The target is CcmA, a cell shape determination protein from Bacteroidales, or possibly one domain of it. Its site consists mostly of strands, whose backbone a binder can pair with, and a few neighbouring loops.

Target sequence: MFFRKKKKVRYESDEEVQVDAFINLPTKTTITGDLRAERAVRVDCDFKGNIVTTERVVISREGRVEGNVKCSSALISGRVRGNIVALEALTLQVPAHIKGNILTKNIYIEPGVVIDGVYKIIEDKSYIVSRDKKNY

Starting design, a 92-residue minibinder: DDDDEDYYEDISEILQIAKKQFKKQKKNSDDDNKAFEFTHKGNKIRIQLEFKDNGGFIKFEMISSRNTGGKKRKDYFKLSVELTEEQIKALQ

A model of the two together, with the target as the first chain:
């Protein structure tokens, strides 16, 4: 996911922009609290609380989140108990297990993923435009 | 490796910095709820070591204000990291 930071890039191409460091919540750690960021977050830990970012969330196979996740896009291979709002896209890969509600514009679900809850597709772009700091 | 190390905040790295700092304060201070602030890779980090009945915790708050891609970005963390028995022993 990281771009080489020594490249000079114009901000016309997202693939070559120098990006912020992502936040890594490491494996074999239990973390409780609230995280609000404007950069990508990777969860490899047991996390209890809320994650809100304007960017991408990755919940690895080792990751477990108990609480709510709000982000632009998410890739989830771990477990989530709570609600997920992924405004642009949500990708669920095995062995992901979601217990709770999902709201997203696009969803991809790998065969074998377990969802115990309801998901809804975002149809109104005005929801996306209300991007104050609370939502991102 | 400078490509990866400069692009992420690893809580384990912050915990190691906290461990060293708390050992110093233990020798030089009898303050019970020890807290300190430092800057790490452009982030302001405030941490506090807290011991409770059934465990130890590092509470930390990170406040970040960065310019990336011509846009000002802010992060705010308020987290309590549970310490293992091994980590508690190393800090005492």
């Amino acid at each position: 996911m990281f771009f080489r930071k020594k490249k000079k890039v114009r901000y016309e191409s997202d693939e070559e922009v120098q990006v912020d460091a992502f936040i890594n919540l490491p494996t074999k750690t239990t973390i409780t609290g609230d995280l609000r960021a404007e950069r990508a977050v990777r969860v490899d830990c047991d996390f209890k609380g809320n994650i809100v970012t304007t960017e991408r969330v990755v919940i690895s196979r080792e990751g477990r989140v108990e609480g709510n996740v709000k982000c632009s896009s998410a890739l989830i291979s771990g477990r989530v108990r709570g609600n997920i709002v992924a405004l642009e896209a949500l990708t669920l890969q095995v062995p992901a297990h979601i217990k709770g509600n999902i709201l997203t514009k696009n969803i991809y679900i790998e065969p074998g993923v377990v969802i115990d809850g309801v998901y809804k597709i975002i149809e109104d772009k005005s929801y996306i435009v209300s991007r104050d700091k609370k939502n991102y | 490796d400078d490509d990866d190390e400069d692009y992420y905040e690893d809580i384990s790295e912050i915990l190691q910095i906290a461990k060293k700092q708390f050992k110093k304060q233990k020798k030089n201070s009898d303050d019970d709820n020890k807290a300190f602030e430092f800057t790490h890779k452009g982030n302001k980090i405030r941490i506090q070591l807290e011991f409770k009945d059934n465990g130890g915790f590092i509470k930390f708050e990170m406040i970040s204000s960065r310019n990336t891609g011509g846009k000002k970005r802010k992060d705010y963390f308020k987290l309590s990291v549970e310490l293992t028995e091994e980590q508690i022993k190393a800090l005492q």

The binder's first strand pairs with target Phe22 and Asn24, while its fifth runs alongside target Thr30 to Glu38. All structures and outcomes here are computed, not measured. Each mutant alters the binder and is compared with the baseline, the best design up to that point.

## Mutant 1

Problem: Does changing lysine 74 to tyrosine and serine 80 to alanine make the binder stick better?

Solution: Yes, predicted binding improves, and this becomes the baseline. Both fifth-strand positions keep their backbone hydrogen bonds, to target Glu38 and Thr32 respectively. The pose moves and binder Thr68 meets target Val17, but neither mutation can be credited alone.

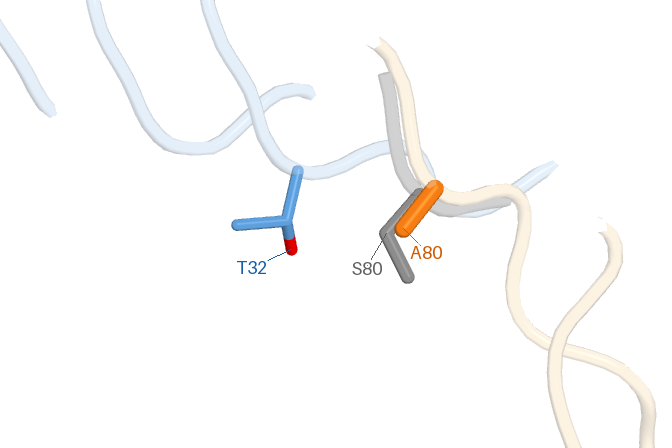
Serine 80 to alanine near target Thr32, overlaid on the new pose, with the old side chain gray, the new orange and target residues blue. Each close-up shows one of several predicted models, with close polar atoms joined by dashes; the description keeps to bonds found in a majority of the models.

## Mutant 2

Problem: Would you expect tyrosine 7 to glycine and threonine 68 to valine to help the binder engage?

Solution: Yes, they are predicted to help, and both are carried forward. Loop residue Tyr7 only grazed target Gln18, and glycine grazes target Ala21 and Arg39. Position 68, in the fourth strand, loses target Val17. The binder resettles, and its Glu82 gains a hydrogen bond to target Thr30. Glycine's flexibility may ease that adjustment.

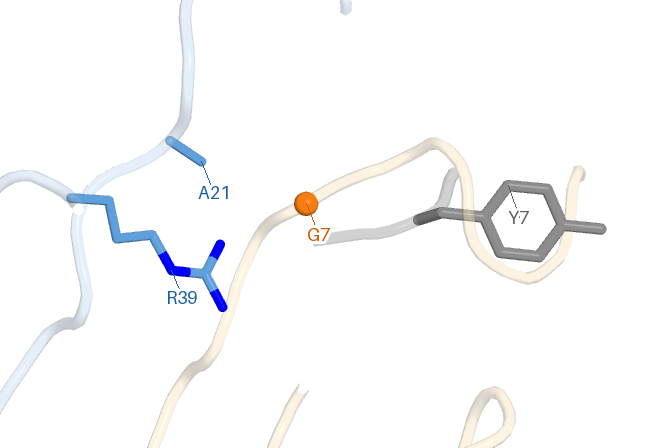
Tyrosine 7 to glycine, overlaid on the new pose, with target Ala21 and Arg39.

## Mutant 3

Problem: How does the mutant with glutamate 9 to aspartate and isoleucine 17 to valine fare?

Solution: It fares about equally in the prediction, so the baseline stays. The shorter Asp9 rests against target Asn24 but loses glutamate's backbone pairing with it and the salt bridge to target Arg39. Helix position 17 has no stable target contact either way. Binder Glu82 loses its extra hydrogen bond, while binder Arg73 gains one to the backbone of target Glu38, perhaps compensating.

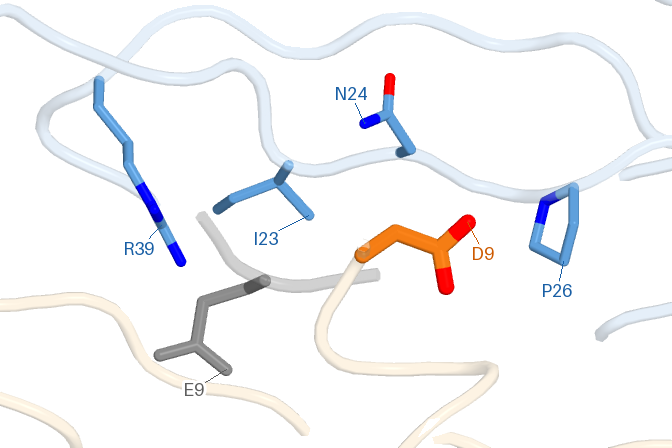
Glutamate 9 to aspartate, with target Ile23, Asn24, Pro26 and Arg39.

## Mutant 4

Problem: Will the target be bound less tightly after glutamate 9 to tyrosine and leucine 79 to valine?

Solution: Yes, much less tightly in the model, and both are discarded. Tyr9 still pairs with target Asn24 but cannot form the salt bridge to target Arg39. In the fifth strand, Val79 keeps target Ile31 and Gly33 and adds Thr32, but falls short of Phe47. Binder Glu82 again loses its extra hydrogen bond. The previous mutant tolerated both polar losses, so tyrosine's bulk or valine's branched shape may be responsible.

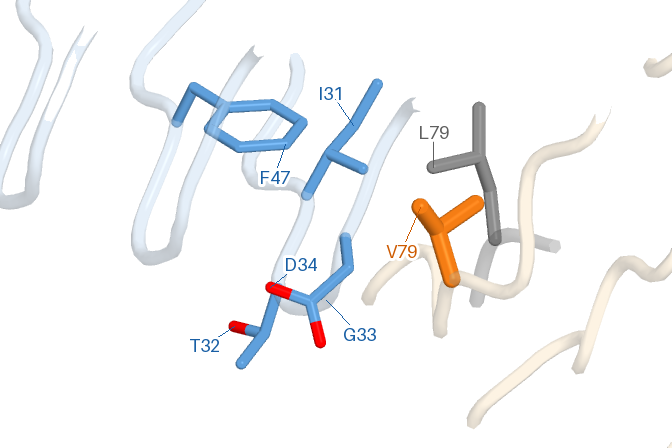
Leucine 79 to valine, with target Ile31, Thr32, Gly33 and Phe47.

## Mutant 5

Problem: Is there any binding penalty from aspartate 10 to threonine and lysine 78 to asparagine?

Solution: None is predicted, and no bonus either, so neither is kept. First-strand Asp10 only brushed target Asn24, and threonine makes no lasting contact. Asn78 retains the backbone pairing with target Asp34, which needs no particular side chain. A changed pose and the loss of binder Glu82's extra hydrogen bond carry no evident cost.

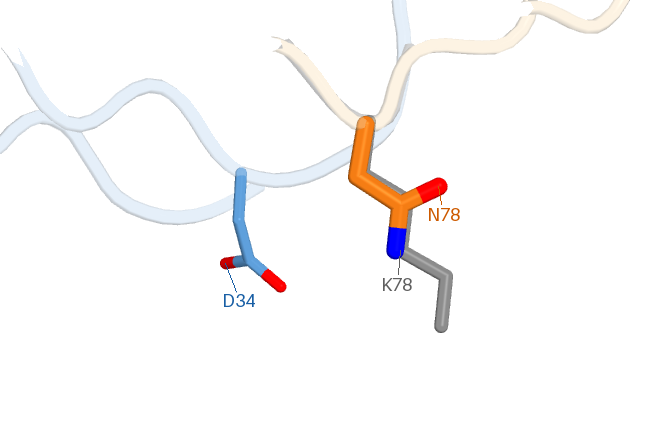
Lysine 78 to asparagine, with target Asp34.

## Mutant 6

Problem: Does changing arginine 66 to glutamine and glutamate 82 to leucine improve binding?

Solution: No, predicted binding is far worse, and the baseline stands. Fourth-strand Arg66 lay against target Arg39, despite their like charges, and hydrogen-bonded to the backbone of target Glu38. Glutamine keeps the packing but loses that bond. Leu82 still pairs with target Thr30 but cannot make a side-chain hydrogen bond. The pose changes, and binder Ile11 leaves target Leu25. Since position 82 has lost its bond harmlessly before, Arg66 is a plausible but unproven source of the drop.

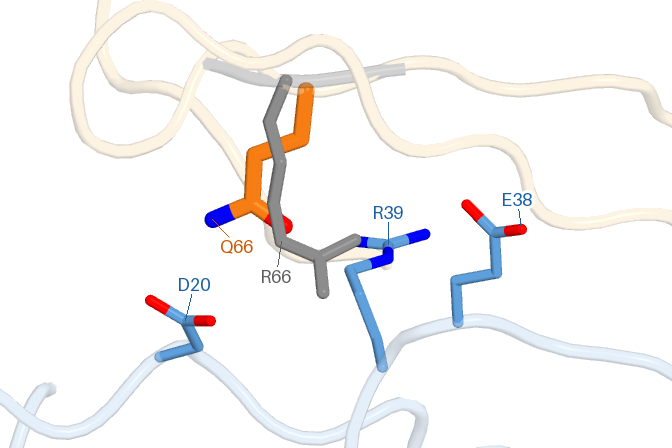
Arginine 66 to glutamine, with target Asp20, Glu38 and Arg39.

## Mutant 7

Problem: Should lysine 72 to histidine and leucine 79 to lysine help engagement?

Solution: No, they are predicted to hinder it severely, and both are dropped. The model finds no reliable placement for the binder. Fifth-strand Lys72 only skimmed target Glu38, whereas Leu79 sat against target Ile31, Gly33 and Phe47. Putting a charge on that nonpolar patch is the likelier problem.

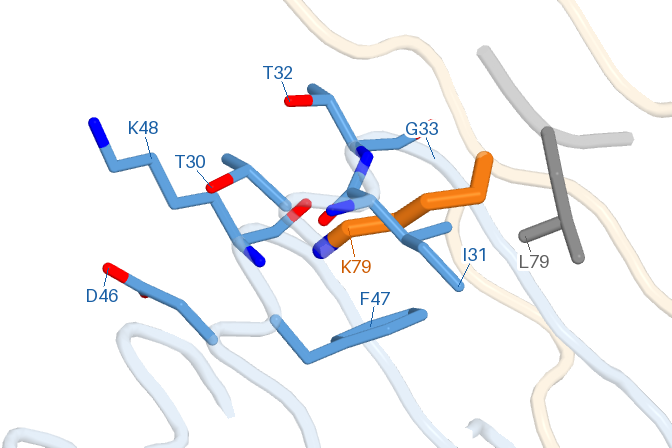
Leucine 79 to lysine, laid onto the earlier pose, with target Ile31, Gly33 and Phe47.

## Mutant 8

Problem: How does leucine 79 to alanine with glutamate 82 to glutamine compare with the baseline?

Solution: It is predicted to fare better and becomes the baseline. Ala79 gives up target Phe47 and only lightly touches Ile31, Thr32 and Gly33. Gln82 pairs and packs with target Thr30, without the extra hydrogen bond. As the binder repositions, its Tyr8 and Glu9 engage target Phe22, its Arg73 bonds to the backbone of target Glu38, and its Phe77 leaves target Ile23.

Leucine's packing is therefore dispensable here. A small, unbranched side chain may let the strands settle in a way that valine and lysine do not, though each came with a second mutation.

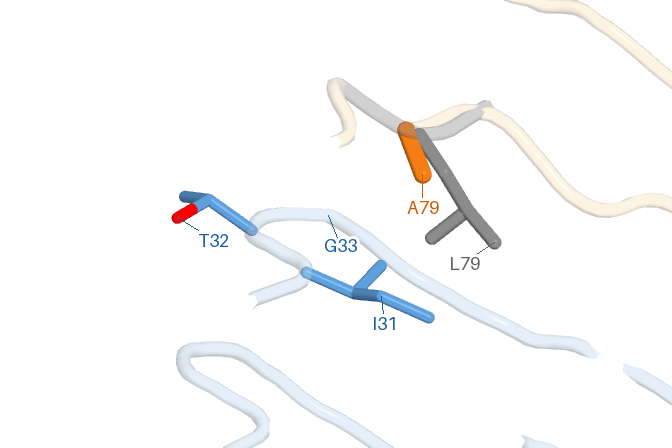
Leucine 79 to alanine, overlaid on the new pose, with target Ile31, Thr32 and Gly33.

## Mutant 9

Problem: Will aspartate 10 to lysine and aspartate 75 to asparagine loosen the binder's hold?

Solution: Yes, the modelled hold is much looser, so neither is adopted. Position 10 is marginal before and after. Fifth-strand Asn75 keeps aspartate's packing with target Ala37 and Arg39 and its bond to the Glu38 backbone, and adds target Ile23. It loses the salt bridge to target Arg39, however, and binder Arg66 leaves that residue as the pose alters. With the shape nearly unchanged, the missing charge is the probable cause.

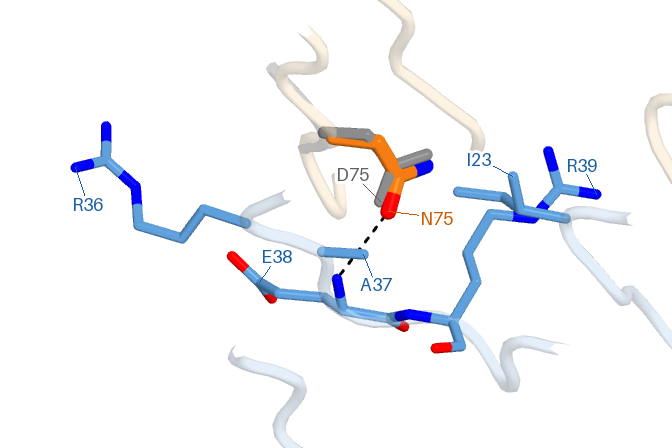
Aspartate 75 to asparagine, overlaid on the new pose, with target Ile23, Ala37, Glu38 and Arg39.

## Mutant 10

Problem: Is there any penalty from glutamate 9 to leucine?

Solution: None; it is a predicted bonus, and Leu9 joins the baseline. Glu9 no longer had its salt bridge, and leucine preserves the backbone pairing with target Phe22 and Asn24. Binder Gly7 now pairs with target Phe22 and binder Asp10 leans on target Asn24, although binder Arg73 loses its bond to target Glu38. This single mutation earns the credit, perhaps because replacing an unpartnered charge helps the first strand seat.

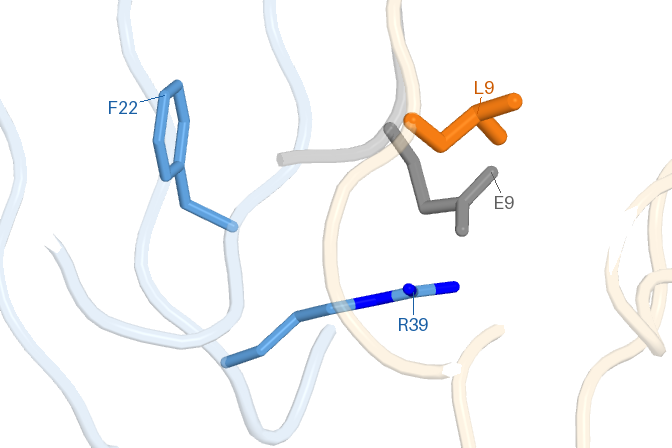
Glutamate 9 to leucine, with target Phe22 and Arg39.

## Mutant 11

Problem: Does changing glycine 69 to asparagine and lysine 78 to glutamate strengthen binding?

Solution: No, predicted binding stays roughly where it was, as does the baseline. Loop position 69 remains off the interface. Glu78 still pairs with target Asp34 despite the charge reversal, which suggests that this position contributes mainly backbone.

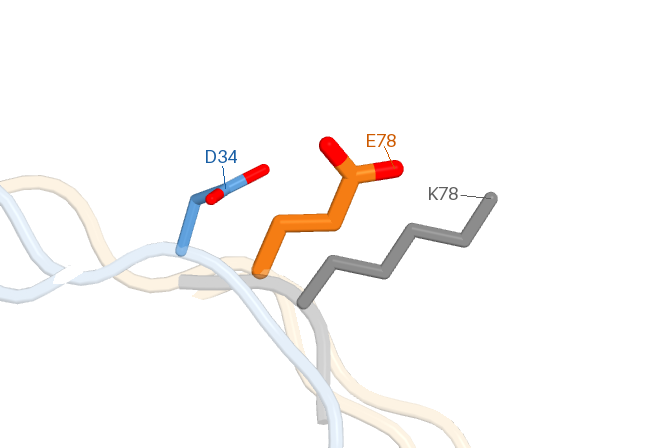
Lysine 78 to glutamate, with target Asp34.

## Mutant 12

Problem: Would you expect isoleucine 11 to valine to help engagement?

Solution: No, engagement seems unaffected in the model, and isoleucine stays. At the start of the binder's first helix, valine keeps the backbone pairing with target Asn24 and the contact with Leu25, while trading Ile23 for Pro26. Either branched hydrophobic side chain appears to suit this spot.

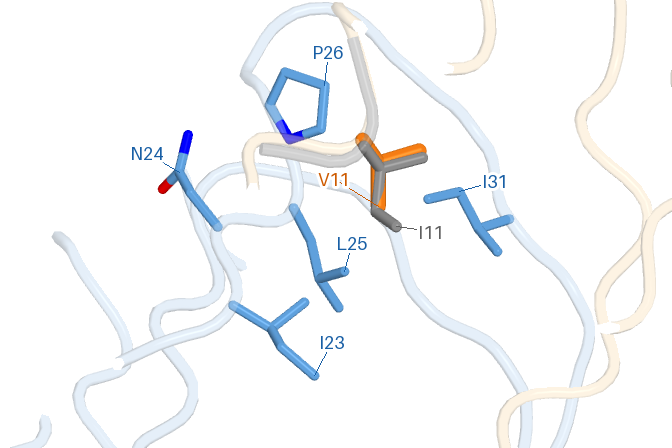
Isoleucine 11 to valine, with target Ile23, Asn24, Leu25 and Pro26.

## Mutant 13

Problem: How does the mutant with aspartate 3 to serine and phenylalanine 77 to leucine fare?

Solution: It is predicted to fare worse and is set aside. Loop position 3 has no persistent contact in either form. Fifth-strand Phe77 spans target Leu25, Asp34, Leu35 and Phe47, while leucine reaches only Leu35. Binder Asp75 picks up target Ile23, apparently too little to replace the ring.

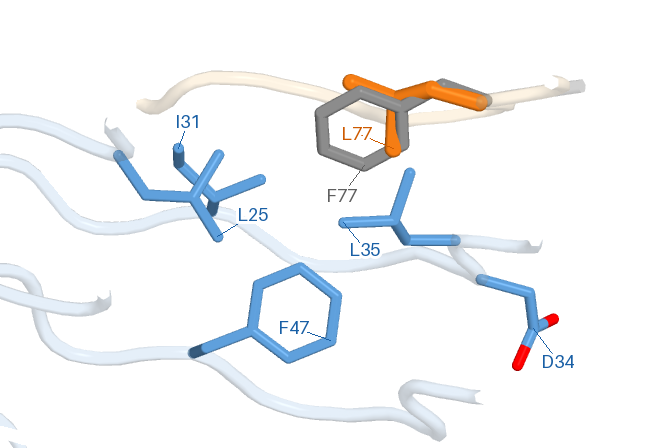
Phenylalanine 77 to leucine, with target Leu25, Asp34, Leu35 and Phe47.

## Mutant 14

Problem: Will the target be bound less tightly after phenylalanine 77 to methionine and alanine 80 to isoleucine?

Solution: Yes, less tightly by prediction, so the baseline holds. Ile80 keeps the backbone pairing with target Thr32. Met77 reaches target Leu25, Ile31 and Leu35 but misses Asp34 and Phe47. A flexible chain seems a poorer fit for this mostly hydrophobic surface than a flat ring.

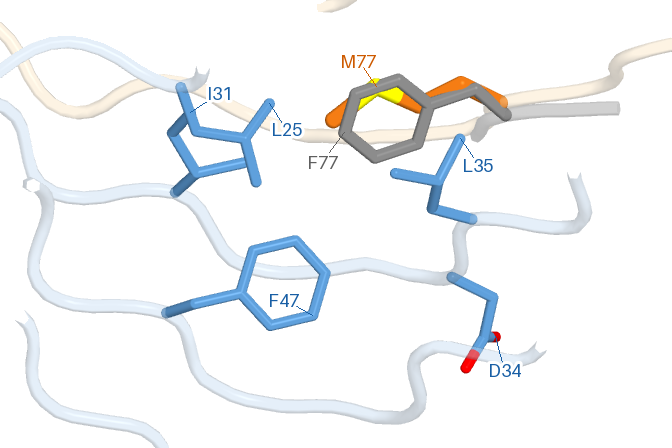
Phenylalanine 77 to methionine, with target Leu25, Ile31, Leu35 and Phe47.

## Mutant 15

Problem: Is there any penalty from aspartate 2 to phenylalanine and aspartate 10 to glutamate?

Solution: The model shows neither penalty nor bonus, and neither mutation is retained. Loop position 2 loses only a faint contact with target Lys5. Glu10 reproduces aspartate's hydrogen bond and packing with target Asn24. New contacts from binder Leu9 and Ile11, to target Ile23 and Asn24 respectively, bring no apparent gain.

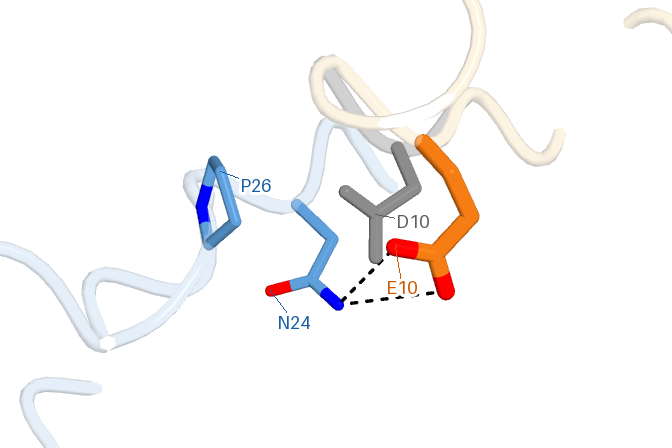
Aspartate 10 to glutamate, with target Asn24 and Pro26.

## Mutant 16

Problem: Does changing leucine 9 to isoleucine and phenylalanine 77 to isoleucine make the binder stick better?

Solution: No, predicted binding worsens, and both are rejected. Ile9 keeps its backbone pairing and adds target Ile23 and Arg39, while binder Tyr8 and Asp75 also gain contacts. Ile77, however, meets only target Ile23 and Leu35. Like leucine and methionine, it misses target Phe47, again implicating the lost ring.

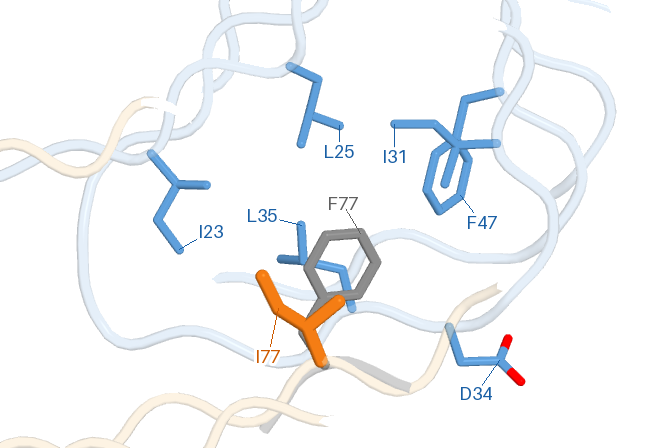
Phenylalanine 77 to isoleucine, with target Ile23, Leu25, Leu35 and Phe47.

## Mutant 17

Problem: Should arginine 73 to serine and aspartate 75 to tryptophan help engagement?

Solution: No, predicted engagement is far poorer, with no dependable pose, and the baseline remains. Fifth-strand Arg73 lay against target Glu38, and Asp75 formed the salt bridge to target Arg39. Tryptophan removes that charge, as asparagine did, and may also crowd the site. The shortening of residue 73 could contribute too.

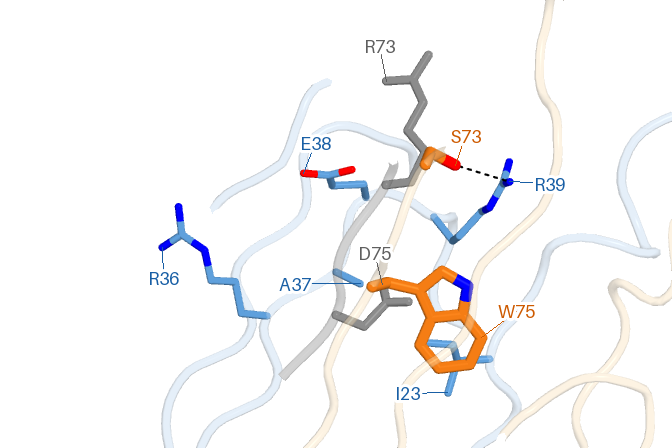
Aspartate 75 to tryptophan and arginine 73 to serine, with target Ala37, Glu38 and Arg39.

## What the target wants

The best design is mutant 10, which has a confidently modelled interface and is predicted to bind far better than the start. It carries Gly7, Leu9, Val68, Tyr74, Ala79, Ala80 and Gln82.

Final design: DDDDEDGYLDISEILQIAKKQFKKQKKNSDDDNKAFEFTHKGNKIRIQLEFKDNGGFIKFEMISSRNVGGKKRYDYFKAAVQLTEEQIKALQ

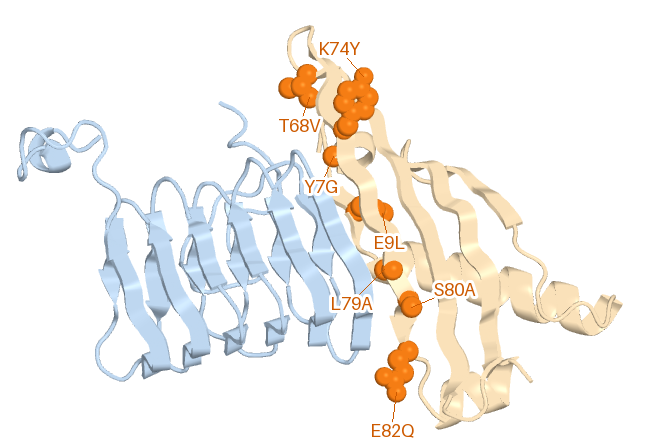
The final complex, with the target pale blue, the binder pale orange and side chains that differ from the start as orange spheres.

The predictions favor backbone pairing on two fronts. Binder residues 7, 9 and 11 pair with target Phe22 and Asn24, and binder residues 74, 76, 78, 80 and 82 pair with target Glu38, Arg36, Asp34, Thr32 and Thr30.

Among binder side chains, they favor an aromatic ring at 77 reaching target Leu25, Leu35 and Phe47, a negative charge at 75 facing target Arg39, and probably arginine at 66. Leucine is preferred to glutamate at 9, and small alanine suits 79 when accompanied by glutamine at 82. Position 11 accepts isoleucine or valine, and 78 tolerates varied polar residues.

They disfavor aliphatic or methionine replacements at 77, uncharged residues at 75, and lysine or possibly valine at 79. These warnings come from paired mutations, so the repeated patterns at 75 and 77 are the best supported.